# Mutations in a nanobody directed at ribosomal protein eL38

The target is the large ribosomal subunit protein eL38z/eL38y of Pentapetalae.

Target sequence: MPKQIHEIKDFLLTARRKDARSVKIKRSKDIVKFKVRCSRYLYTLCVFDQEKADKLKQSLPPGLSVQDL

Starting nanobody, numbered sequentially along the chain: QVQLVESGGGLVQTGDSLRLSCAASGRTLSDYIMGWFRQAPGKERELVAAIMRGSGSTYYADFAKGRFTISRDNAKNMLYLRMSSLKPEDTAVYYCAASSSRLVTTGASSFDYWGQGTQVTVSS

In silico complex, binder last:
Amino acid sequence: MPKQIHEIKDFLLTARRKDARSVKIKRSKDIVKFKVRCSRYLYTLCVFDQEKADKLKQSLPPGLSVQDL
Amino acid sequence: QVQLVESGGGLVQTGDSLRLSCAASGRTLSDYIMGWFRQAPGKERELVAAIMRGSGSTYYADFAKGRFTISRDNAKNMLYLRMSSLKPEDTAVYYCAASSSRLVTTGASSFDYWGQGTQVTVSS
């Protein structure tokens, strides 16, 4: 079941969980969605700027599989 | 500083349409990311839709997709939310909000300026 995360800090905490498997980044014109897959839920953060989204991508845990679509 | 005043709320029936308006003064809306939030009793404010500065790209929450349309009129300095196929769960106070921040998410903390809110009540 998908869940929406509204704060970057909460998203990064979620991505650092032991059960976080992967992150998919879905980009559109001015909106970037980060989707972290955990055991039970898919958690989504929306960022309304491509440049700031790129900086967030750099903050993702190094061992996590990242697919930038 | 921008001032925001919402209008157009009211009591409607399931299936009805309603257009909310937000009049801005002090600053031009096109300089901000603009959004509509809603807050039902006992719940936190949640983003309904947003419109990006410059480009005018739009974002819609999943519950709003296909039913709600955000738009702006830069000449009149107005923001709108057209709501159709209204349901009782759409009952809430609706807020117009603006952000000048470079880092904006779907969270209310990303928005700096807020209107007073307008009540929308959808009866079954």
């Amino acid at each position: 079941m998908p869940k929406q995360i509204h704060e970057i800090k909460d998203f990064l905490l979620t991505a650092r969980r032991k059960d976080a498997r992967s992150v998919k980044i879905k980009r559109s014109k001015d909106i970037v969605k980060f989707k972290v897959r955990c055991s039970r839920y898919l958690y989504t953060l929306c960022v309304f700027d491509q440049e700031k989204a790129d900086k967030l991508k750099q903050s993702l845990p190094p061992g996590l599989s990242v697919q930038d679509l | 500083q921008v001032q925001l005043v919402e209008s157009g709320g009211g009591l409607v029936q399931t299936g009805d349409s309603l257009r909310l308006s937000c009049a801005a003064s002090g600053r031009t809306l096109s300089d901000y990311i603009m959004g509509w939030f809603r807050q039902a009793p006992g719940k936190e404010r949640e983003l309904v839709a947003a419109i990006m500065r410059g480009s005018g790209s739009t974002y819609y929450a999943d519950f709003a997709k296909g039913r709600f349309t955000i738009s702006r009129d830069n000449a009149k300095n107005m923001l709108y939310l057209r709501m159709s196929s209204l349901k009782p769960e759409d009952t809430a106070v609706y807020y117009c909000a603006a952000s000048s921040s470079r880092l904006v998410t779907t969270g209310a903390s990303s928005f700096d300026y807020w209107g007073q809110g307008t009540q929308v009540t959808v009866s079954s």

All structures and binding effects described here are computed predictions that only experiment could confirm.

(1) The first mutant has leucine in place of Val104, a CDR3 residue that rests against the target's Phe48 and shares a backbone hydrogen bond with it. Per the model, binding falls steeply relative to the reference, which is the starting nanobody. No reliable complex is predicted. One inference is that the longer side chain does not fit where the two backbones meet.

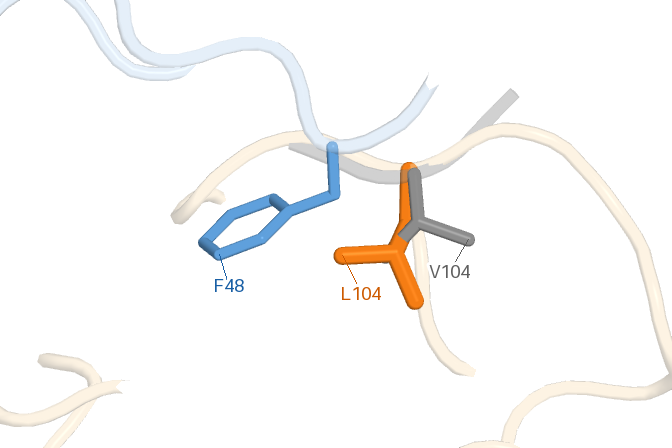
Leucine in place of Val104 beside Phe48, with the old side chain gray, the new one orange and the target blue. Throughout, dashed lines are the polar contacts of just the one model drawn; only those that persist from model to model count as bonds in the text.

(2) Methionine goes in place of Thr105 in CDR3, which hydrogen-bonds to the backbone of the target's His6 and touches Ile8 and Leu45. The binder bearing methionine is predicted to engage the target less tightly than the reference does. Met105 keeps both nonpolar contacts and also reaches Glu7 and Val47, but the hydrogen bond is gone. The added surface apparently cannot repay the loss of the hydroxyl.

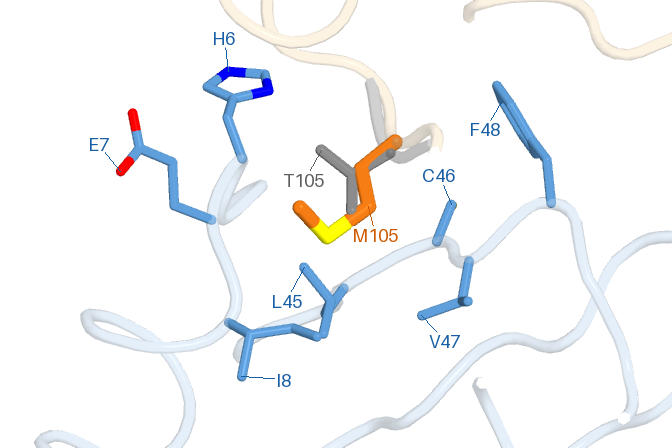
Methionine in place of Thr105, near the target's His6, Glu7, Ile8, Leu45 and Val47.

(3) This mutant has arginine in place of Ser57, a CDR2 residue that touches and hydrogen-bonds to the target's Asp30. It probably binds about as strongly as the reference, which is retained. Arg57 lies against Lys29 and Asp30 without forming a hydrogen bond or salt bridge. Elsewhere, the binder's Tyr59 and Gly107 gain hydrogen bonds to Gln4 and His6 respectively, while its Arg102 loses a salt bridge to Asp49. Gains and losses may simply cancel.

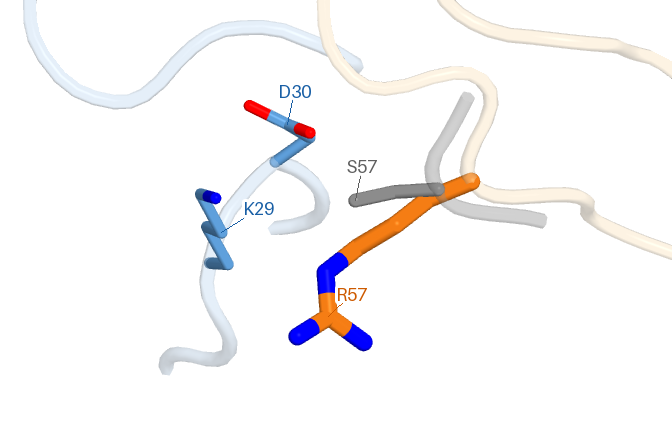
Arginine in place of Ser57, with the target's Lys29 and Asp30.

(4) Serine goes in place of Gly107, a CDR3 residue that only grazes the target's His6. The calculations indicate that the mutation favors complex formation, and this mutant becomes the reference. Ser107 sits against His6 and hydrogen-bonds to Glu7, offering the carboxylate a donor that glycine's lack of a side chain leaves unavailable. This plausibly outweighs the loss of two contacts, between the binder's Arg102 and Asp49 and between its Thr105 and Leu45.

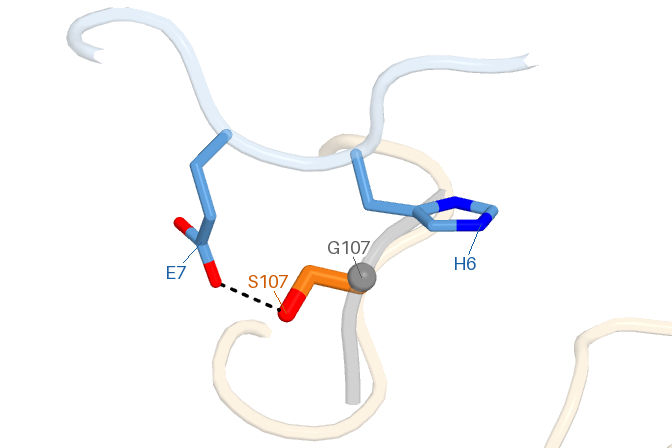
Serine in place of Gly107, with the target's His6 and Glu7.

(5) Two CDR1 mutations come together: serine in place of Leu29 and isoleucine in place of Asp31. Neither original residue keeps steady contact with the target. The prediction places this mutant far above the reference, and both mutations are carried forward. The new residues make no steady contact either, but their neighbors now do. The binder's Tyr32 hydrogen-bonds to Asp49 and the backbone of Phe48, and its Ile33 meets Phe48, while a few nonpolar contacts elsewhere lapse. The effect seems indirect, perhaps a repositioning of the loop, and cannot be assigned to either mutation alone.

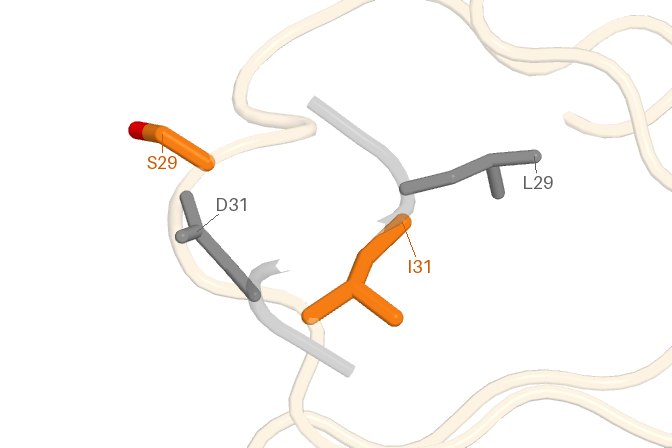
Serine in place of Leu29 and isoleucine in place of Asp31, with the old binder laid onto the new pose and no target residue near enough to draw.

(6) This mutant combines valine in place of Tyr59 in CDR2 with proline in place of Val104. Tyr59 touches the target's Cys46 and Phe48, and Val104 meets Phe48 through both side chain and backbone. Modelled binding drops sharply relative to the reference, and no dependable pose emerges. Valine lacks tyrosine's reach and proline has no backbone NH to donate, so either could be responsible.

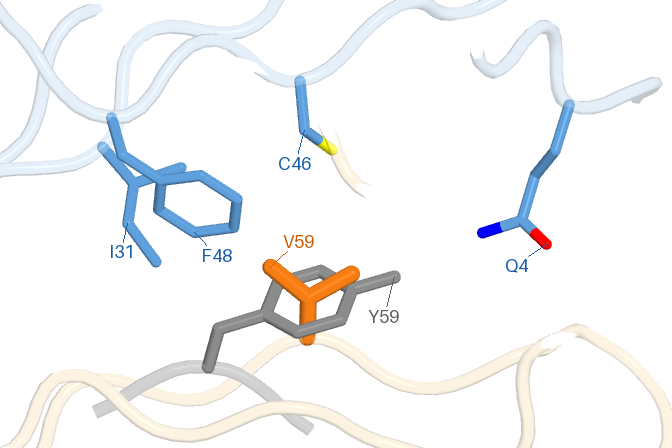
Valine in place of Tyr59, with the target's Gln4, Ile31, Cys46 and Phe48.

(7) In CDR3, tyrosine goes in place of Arg102 and aspartate in place of Leu103. In the reference, Arg102 again forms a salt bridge with the target's Asp49, and Leu103 leans on Lys52. The binder bearing both mutations is expected to engage the target much less tightly. Tyr102 touches Asp49 but cannot pair with its charge, while Asp103 forms a salt bridge with Lys52. The new ion pair evidently does not make up for what is lost, though the two mutations' shares are unresolved.

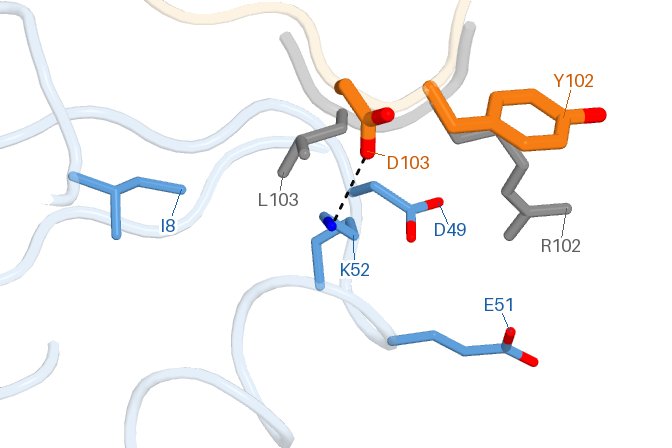
Tyrosine in place of Arg102 and aspartate in place of Leu103, with the target's Ile8, Asp49, Glu51 and Lys52.

(8) The next mutant has phenylalanine in place of Ile33, the CDR1 residue lying against the target's Phe48. This variant probably binds far less strongly than the reference. The model finds no convincing arrangement of the two proteins. Aromatic rings often pair well, but there may be no room for one here.

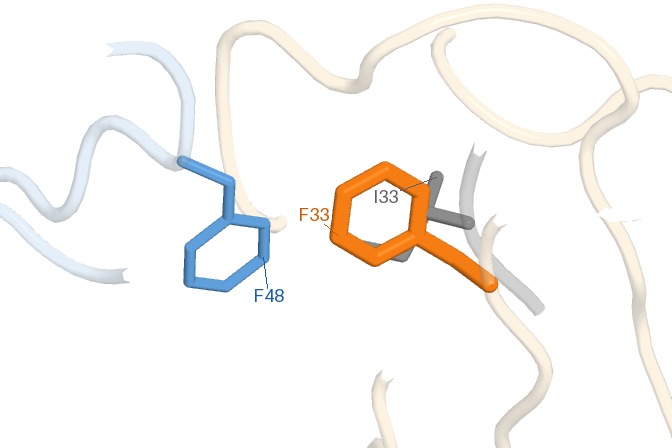
Phenylalanine in place of Ile33, beside the target's Phe48.

(9) Leucine goes in place of the same Ile33, again at the contact with the target's Phe48. The calculations indicate that it strongly disfavors complex formation compared with the reference, and the pose is again uncertain. Leucine is as large as isoleucine, so bulk alone cannot explain both results. The position more likely depends on isoleucine's β-branched shape.

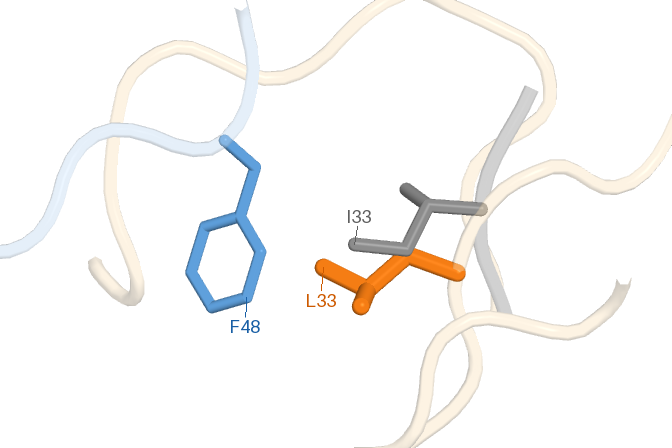
Leucine in place of Ile33, beside the target's Phe48.

(10) This CDR3 mutant has glycine in place of both Ser99 and Ser107. Ser99 has no lasting target contact, whereas Ser107 touches the target's His6 and hydrogen-bonds to Glu7. The prediction puts the mutant far below the reference, with no trustworthy pose. Removing the hydroxyl at 107 probably costs something, but earlier designs docked with glycine there. The second glycine may therefore contribute, perhaps by loosening the loop.

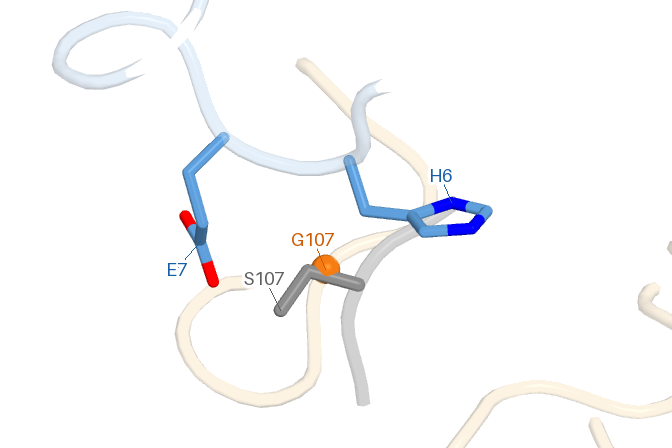
Glycine in place of Ser107, with the target's His6 and Glu7.

(11) Phenylalanine goes in place of Met52, a CDR2 residue touching the target's Asp30 and Phe48. Per the model, binding moves upward, and this mutant becomes the reference. Phe52 keeps both contacts and adds Ile31. The binder's Tyr59 also reaches Ile31, its framework residue Leu47 regains Phe48, and its Ser107 settles against Glu7. A broad, rigid ring seems to fill the nonpolar space by Ile31 and Phe48 better than a flexible methionine.

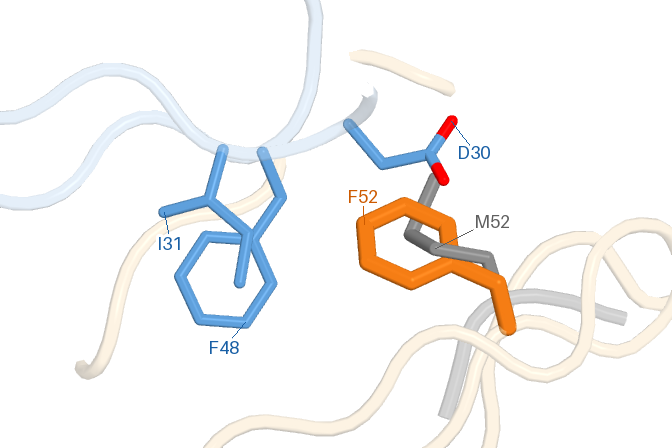
Phenylalanine in place of Met52, with the target's Asp30, Ile31 and Phe48.

(12) This mutant has valine in place of Thr105, which hydrogen-bonds to the backbone of the target's His6 and contacts Ile8 and Leu45. The binder bearing valine is predicted to hold the target much less tightly than the reference does. Val105 touches Ile8, Leu45 and Val47 but loses the hydrogen bond, and the neighboring Thr106 parts from the target's Cys46. Valine is nearly threonine's shape, so this result, like the one with methionine, points to the hydroxyl.

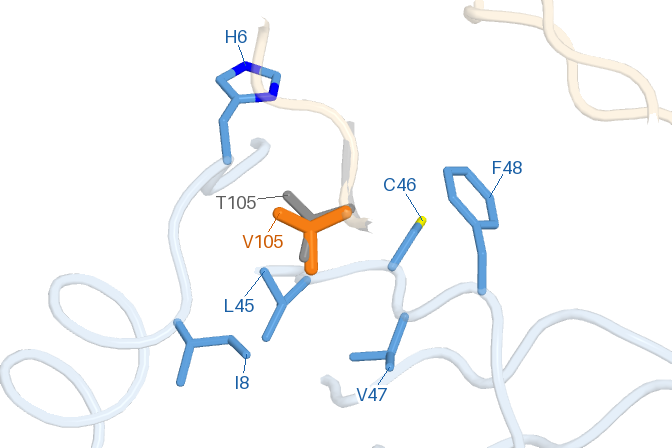
Valine in place of Thr105, near the target's His6, Ile8, Leu45 and Val47.

(13) Glutamate goes in place of Arg102, the salt-bridge partner of the target's Asp49. This variant probably binds much less strongly than the reference. Glu102 brings a negative charge close to Asp49 and Glu51. The binder's Tyr32 also loses its hydrogen bond to Asp49, and its Thr105 and Ser107 each give up a contact. Repulsion replacing attraction is the likely cause, which suggests that the lost positive charge also matters in mutant 7.

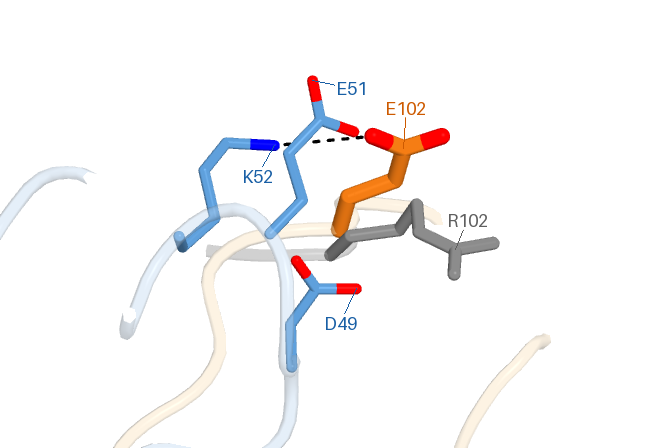
Glutamate in place of Arg102, with the target's Asp49, Glu51 and Lys52.

(14) This mutant has tryptophan in place of Val104, whose side chain and backbone both meet the target's Phe48. The calculations indicate that complex formation is heavily disfavored relative to the reference, and they yield no credible pose. As with leucine, a side chain larger than valine may keep the backbones from pairing.

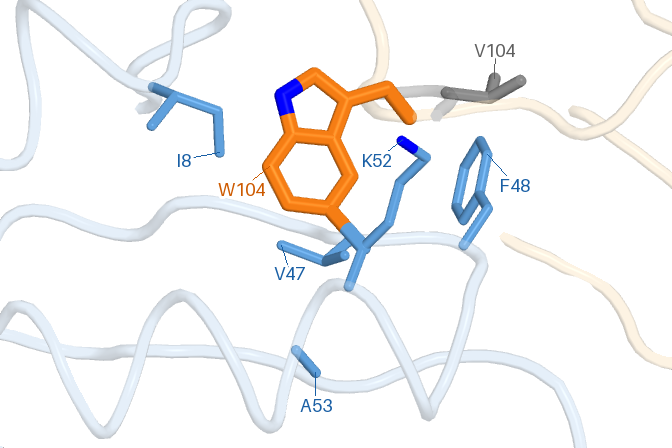
Tryptophan in place of Val104, with the target's Ile8, Val47, Phe48, Lys52 and Ala53.

(15) Leucine goes in place of Ser55, a CDR2 residue that hydrogen-bonds to the target's Asp30. The prediction ranks this mutant far below the reference and leaves its placement on the target in doubt. Leucine's side chain cannot donate a hydrogen bond, and its nonpolar bulk is presumably ill suited to a spot beside a carboxylate.

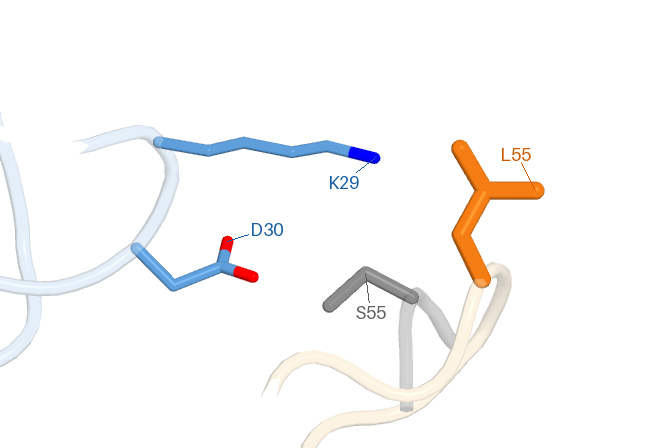
Leucine in place of Ser55, with the target's Lys29 and Asp30.

(16) Asparagine goes in place of the same Ser55, the hydrogen-bond partner of the target's Asp30. Modelled binding moves downward relative to the reference, though less steeply than with leucine. Asn55 preserves the hydrogen bond, and the only contact lost is a distant one, between the binder's Ser107 and Glu7. The contacts do not readily explain the decline, although serine's small size may matter alongside its polarity.

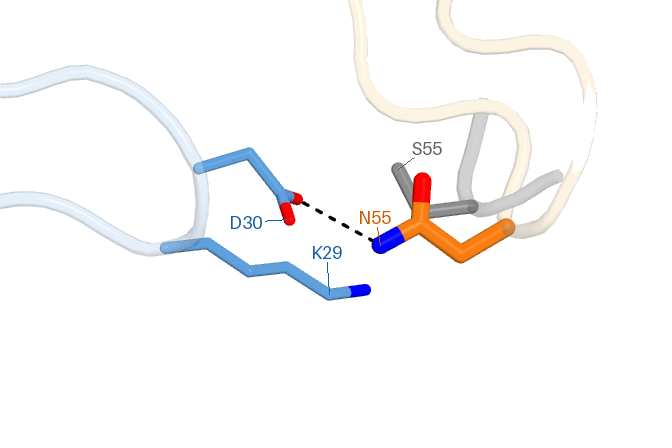
Asparagine in place of Ser55, with the target's Lys29 and Asp30.

The best design overall is mutant 11, which carries serine in place of Leu29, isoleucine in place of Asp31, phenylalanine in place of Met52 and serine in place of Gly107. It is predicted to bind far better than the starting nanobody, with a confidently modelled interface.

Final sequence: QVQLVESGGGLVQTGDSLRLSCAASGRTSSIYIMGWFRQAPGKERELVAAIFRGSGSTYYADFAKGRFTISRDNAKNMLYLRMSSLKPEDTAVYYCAASSSRLVTTSASSFDYWGQGTQVTVSS

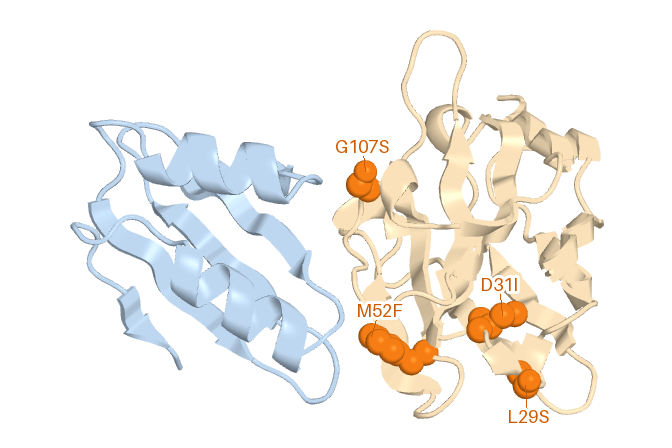
The whole final complex, with the target pale blue, the binder pale orange and the side chains that differ from the start as orange spheres.

The predictions favor a binder that surrounds the target's Phe48 with closely fitted nonpolar side chains: β-branched Ile33 and Val104, and aromatic Phe52, which joins Tyr59 in also covering the target's Ile31. Val104 and Tyr32 add hydrogen bonds to the Phe48 backbone. The CDR1 pair Ser29 and Ile31 appears to help without touching the target.

Around this center, the predictions favor small hydroxyl-bearing residues: Thr105 for the backbone of the target's His6, Ser107 for Glu7 and Ser55 for Asp30. Position 57 is more forgiving and accepts arginine, while position 102 calls for a positive charge facing Asp49. The changes to avoid, on these calculations, are enlarging Val104, reshaping Ile33, trading the hydroxyl at 55 or 105 for nonpolar surface, and placing a negative charge beside the target's Asp49 and Glu51.